User: How does a nanobody grip a site where nonpolar side chains and a proline-rich loop lie beside positive charges? The target is deoxynucleoside kinase-like isoform X1 from Paramacrobiotus metropolitanus.

Target sequence: MSPPIVIIEGNIGCGKSNLLQYLKTDSRIQVFEEPIELWTTKDNKNLLELMYKEPQLYSFDFQNLVMESMMTQRQRPESGKVVVFERSIFSARYVFAENLYHNKMLTNQEHEQLNQQFKENVLQHHPVNLIIYMRVDVETLQNRIARRGRKEEASVTKTYIEQLNHLYDNWLLRKHFPAPCPISTVDATMVSGNLYPYVKEKVLRAIL

Starting nanobody: EVQLVESGGGLVQAGGSLRLSCVASGITYGLYSMAWYRQPPGNERDWVATIWGDSLNYADSVKGRFTVSRDNAKNTLYLQMNSLEPEDTATYYCWDLIDEIWGQGTLVTVSS

Reply: It has to cover the nonpolar surface without leaving charges or backbone groups stranded. The target presents F90, R93, Y94, K119, V122 and L123 on helices, with loops at H125 to N129 and K175 to P182. All structures and outcomes here are computed from modelled interfaces, not measured. Numbering runs sequentially along each chain, without an antibody scheme.

User: What does S33F+L97I do to the binder? S33 in CDR1 has no steady contact, while L97 in CDR3 rests against the target's F90 and P180.

Reply: The pair is predicted to improve binding and becomes the running best. F33 reaches the target's L123, I97 keeps only P180, and binder W52 gains H125 and H126, although binder Y29 loses a hydrogen bond to Q116. Added nonpolar coverage may explain the gain, but neither change is tested alone.

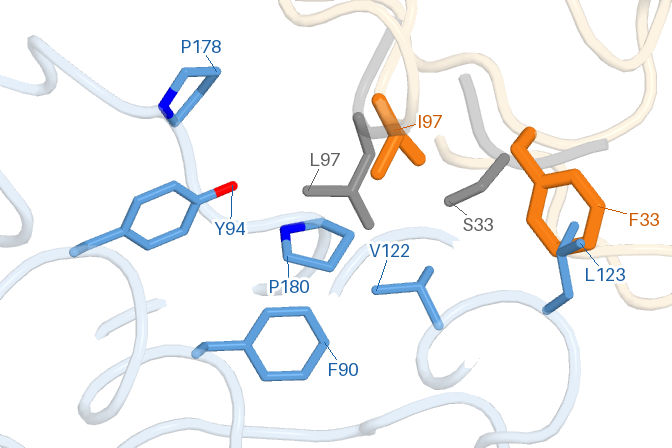
S33F+L97I near the target's F90, L123 and P180, with old side chains gray, new ones orange and target residues blue. Here and below, any dashes link polar atoms that lie close in one sampled model; some don't hold up in repeat predictions, and the text doesn't count them.

User: And E100R? This CDR3 glutamate forms a salt bridge with the target's R93, hydrogen-bonds to Y94 and touches F177.

Reply: It is expected to reduce affinity sharply. No reliable pose emerges, so the new contacts are unknown. Replacing an attractive charge pair with two positive charges is the likely cause.

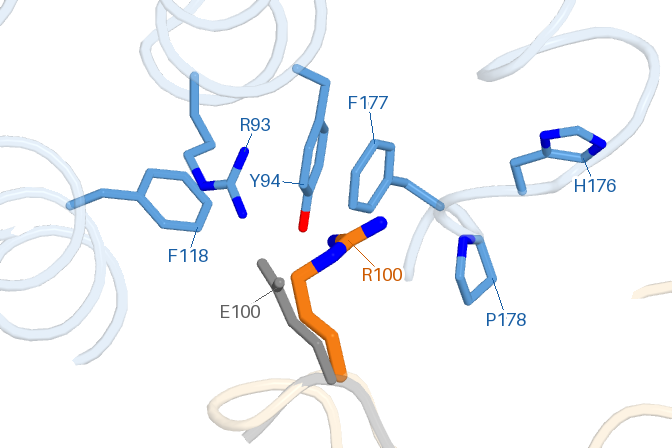
E100R laid onto the earlier design's pose, near the target's R93, Y94 and F177.

User: What about N57W in CDR2, where the asparagine only grazes the target's P127 and N129?

Reply: This change is predicted to be helpful and joins the running best. W57 lies across P127, V128, N129 and P182, while binder F33 moves from L123 to F90, V122 and P180. The broad indole probably covers loop surface that asparagine leaves exposed.

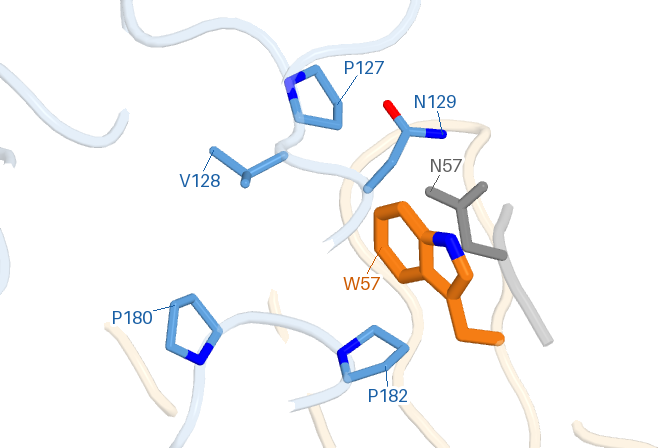
N57W with the target's P127, V128, N129 and P182.

User: How does W52Y fare? W52 in CDR2 contacts the target's F90, H126, P127, V128 and P180.

Reply: It is predicted to impair binding severely, so W52 stays. Tyrosine hydrogen-bonds to the backbone of V122 and H125, but retains only P127 of the old partners. Those bonds apparently cannot replace the larger ring's reach.

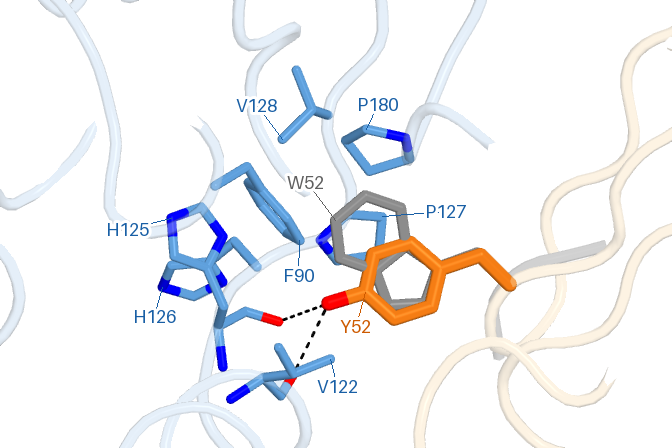
W52Y among the target's F90, V122, H125, P127 and P180.

User: What of Y29F in CDR1? In the running best, Y29 again hydrogen-bonds to the target's Q116 and leans on K119 and L123.

Reply: The prediction is that it is harmful, and it is set aside. F29 keeps only L123. The hydroxyl probably supplies a polar contact and helps hold the ring against K119.

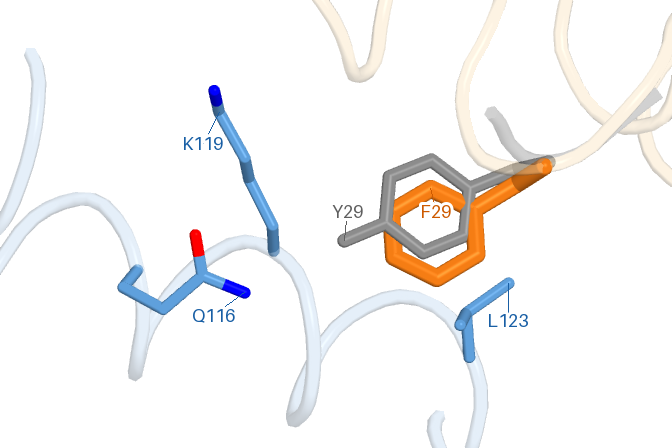
Y29F beside the target's Q116, K119 and L123.

User: And Y29S+D99S? Y29 has those same partners, and D99 in CDR3 now only brushes the target's K119.

Reply: This design is expected to reduce affinity and is not kept. The serines hardly reach L123 and K119, respectively. The pose shifts, and binder F33 leaves F90 and P180. Losing the tyrosine ring may contribute, though the two effects are not separated.

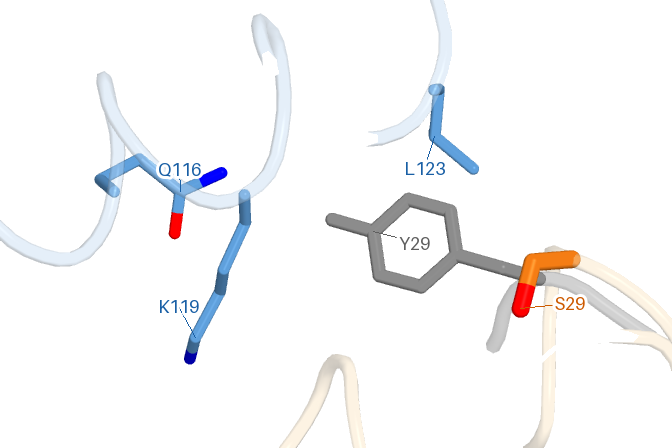
Y29S near the target's Q116, K119 and L123.

User: What happens with Y29L+Y32L? Besides Y29, this replaces a CDR1 tyrosine at the fringe of the target's L123 and H125.

Reply: Together they are predicted to be very harmful, so both tyrosines remain. L29 holds only L123, L32 stays marginal, and binder F33 loses F90. Leucine cannot supply the hydrogen bond to Q116, but the contacts do not fully explain so large a drop.

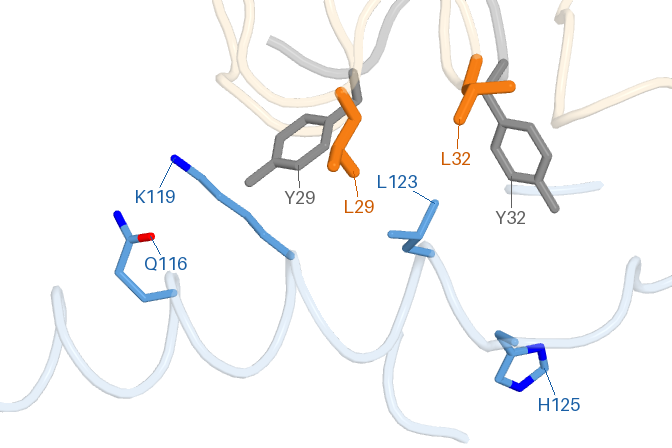
Y29L+Y32L with the target's Q116, K119, L123 and H125.

User: How about D99Y+E100I? D99 skims the target's K119, and E100 pairs with R93.

Reply: The design is expected to reduce affinity greatly and is dropped. Y99 lies against K119, and I100 against Y94 and F177. These contacts seem a poor trade for the salt bridge, consistent with E100R, although Y99 may also contribute.

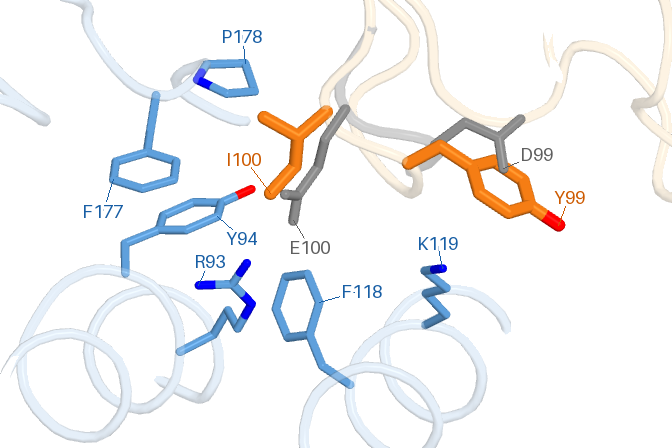
D99Y+E100I near the target's R93, Y94, K119 and F177.

User: What does Y32E+I98V do? Y32 is peripheral, while I98 in CDR3 sits against the target's K119, V122 and L123.

Reply: It is predicted to impair binding, leaving the running best unchanged. E32 finds no steady partner, V98 keeps only K119, and binder F33 slips from F90, V122 and P180 to L123. Thinner coverage of the helix is a plausible cause, with neither change isolated.

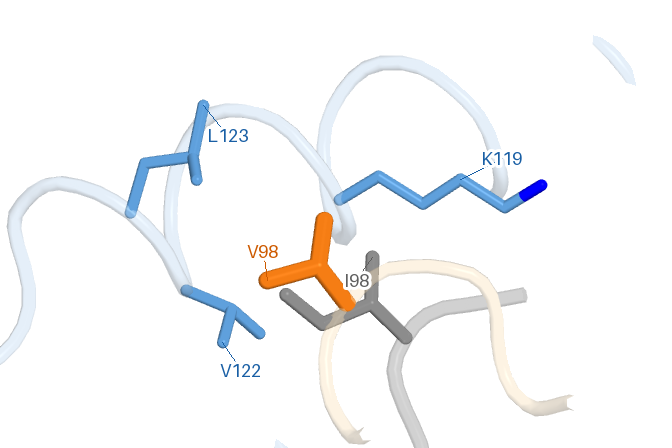
I98V beside the target's K119, V122 and L123.

User: And W52N+D99E? W52 spans the target's F90 and both loops, whereas D99 has just its faint contact with K119.

Reply: This pair is predicted to be harmful and is not retained. E99 forms a salt bridge with K119, N52 hydrogen-bonds to the P180 backbone, and the pose shifts. As with W52Y, new polar contacts appear not to repay the lost tryptophan packing.

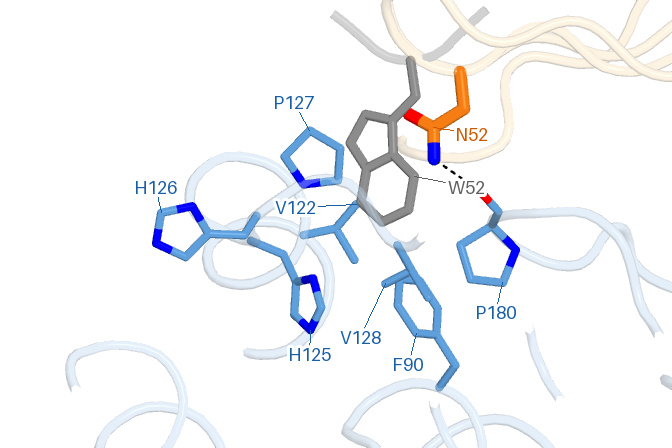
W52N among the target's F90, P127, V128 and P180.

User: What about I98P+D99S? I98 covers the target's K119, V122 and L123, and D99 sits at the edge of K119.

Reply: The combination is expected to enhance affinity, and both changes enter the running best. P98 keeps V122 and L123, while S99 has no steady contact. Elsewhere, binder Y37 gains P178, W47 gains A179, and T50 hydrogen-bonds to the A179 backbone. Proline may stiffen CDR3 in a suitable shape, but the credit belongs to the pair.

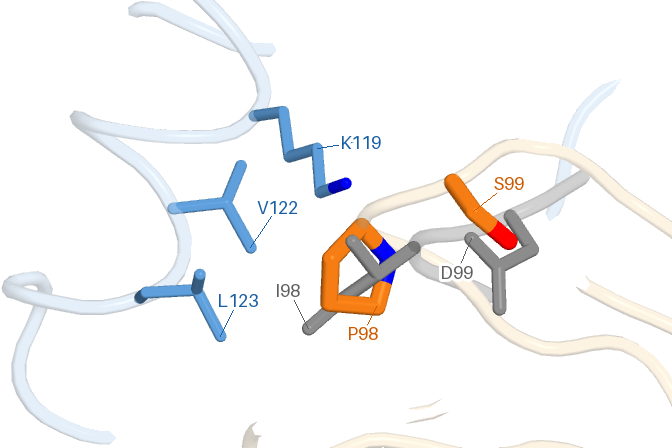
I98P+D99S with the target's K119, V122 and L123.

User: How does P98D fare, given that the proline rests on the target's V122 and L123?

Reply: It is predicted to impair binding, so P98 stays. D98 makes a backbone hydrogen bond to K119 but no salt bridge, and gives up both nonpolar partners. A carboxylate probably suits this greasy patch poorly.

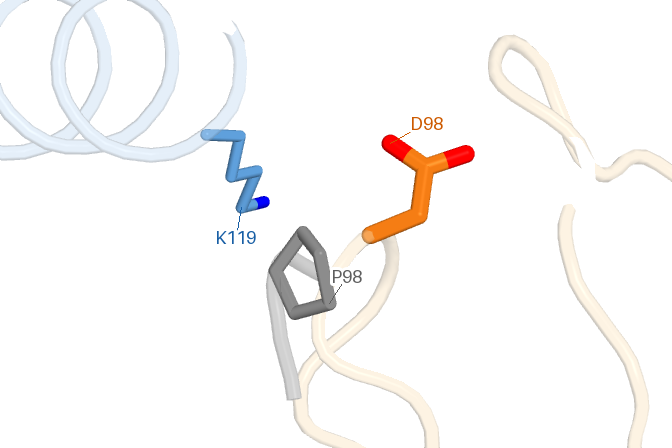
P98D near the target's K119, with the old binder laid onto the new pose.

User: And P98R, replacing the same contacts with V122 and L123?

Reply: It is predicted to be strongly harmful and is discarded. R98 touches only L123, binder Y29 loses K119, and binder Y37 loses its bond to the A179 backbone. Bulk and positive charge near K119 may both matter, as may losing proline's rigidity.

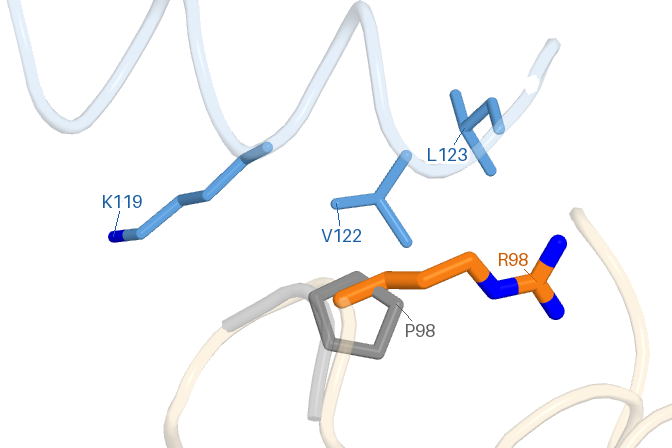
P98R beside the target's K119, V122 and L123.

User: What of W57M+E100R? W57 now contacts the target's N129, C181 and P182, and E100 still pairs with R93.

Reply: This design is expected to reduce affinity steeply, and the running best stands. M57 touches V128 and N129, while R100 meets Y94 and F118 but puts its charge close to R93. Binder F33 also loses F90, V122 and P180. Repulsion is a likely cause, and since E100R alone has a large predicted cost, methionine's share is unclear.

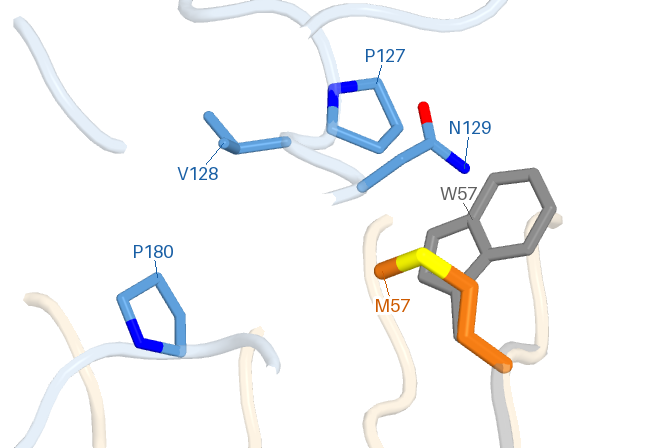
W57M near the target's P127, V128, N129 and P180, with the old binder laid onto the new pose.

User: What does L31P+S55Q do? L31 in CDR1 has no steady contact, and S55 in CDR2 touches the target's P127.

Reply: The pair is predicted to improve binding and becomes the running best. P31 has no steady partner either, and Q55 only skirts P127, V128 and N129. Binder W57 gains a hydrogen bond to the P180 backbone, Y37 switches its backbone partner from A179 to K175, and P98 reaches K119. The new side chains' contacts do not explain the gain, which may come from loop shape.

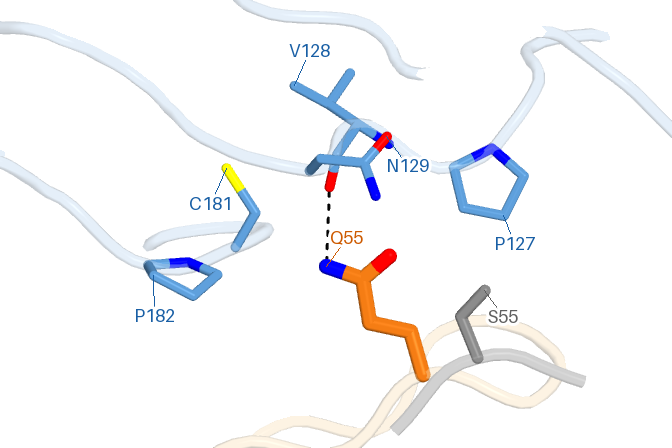
S55Q with the target's P127, V128 and N129.

User: And Y29Q+W52Y? Y29 lies against the target's K119 and L123, and W52 contacts F90, H125 through V128, and P180.

Reply: It is predicted to impair binding heavily and is not adopted. Q29 keeps only L123. Y52 touches F90, V122 and P180 and hydrogen-bonds to the V122 backbone, but loses H125 through V128. Binder T50 and W57 also lose backbone hydrogen bonds to the target. Lost loop coverage is a likely cause, as with W52Y alone.

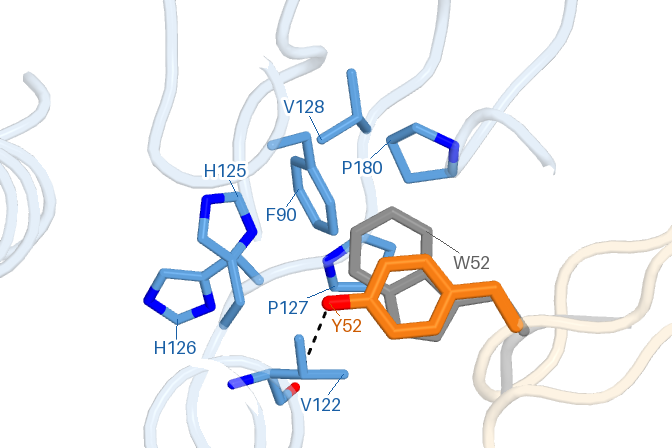
W52Y among the target's F90, V122, H125, P127 and P180.

User: Which design is best overall?

Reply: It is the one carrying L31P+S33F+S55Q+N57W+L97I+I98P+D99S. It is predicted to improve binding greatly over the start, with a confidently modelled interface.

Final nanobody: EVQLVESGGGLVQAGGSLRLSCVASGITYGPYFMAWYRQPPGNERDWVATIWGDQLWYADSVKGRFTVSRDNAKNTLYLQMNSLEPEDTATYYCWDIPSEIWGQGTLVTVSS

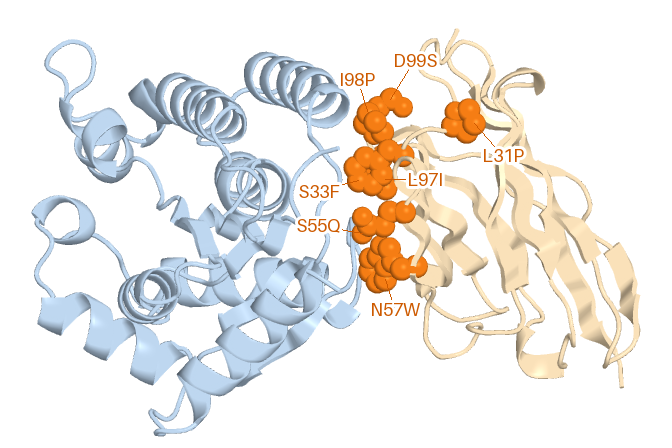
The whole final complex, with the target pale blue, the binder pale orange and side chains that differ from the start as orange spheres.

User: So what does this target want from a binder?

Reply: The predictions favor broad aromatic coverage anchored by a salt bridge. On the binder, that means tryptophan at 52 spanning the target's F90, H125 through V128 and P180, tryptophan at 57 against C181 and P182, and glutamate at 100 facing R93.

They also favor tyrosine at 29 against K119 and L123, and a compact nonpolar residue, here proline, at 98 over V122 and L123. F33 covers the target's F90, V122 and P180, though it is only tested together with I97. Binder Y37, W47, T50, W95 and I97 hold the K175 to P180 stretch through packing and backbone hydrogen bonds.

The predictions argue against replacing Y29, shrinking W52 even in exchange for hydrogen bonds, placing either charge at 98, or giving up the acid at 100, especially for a positive charge beside the target's R93.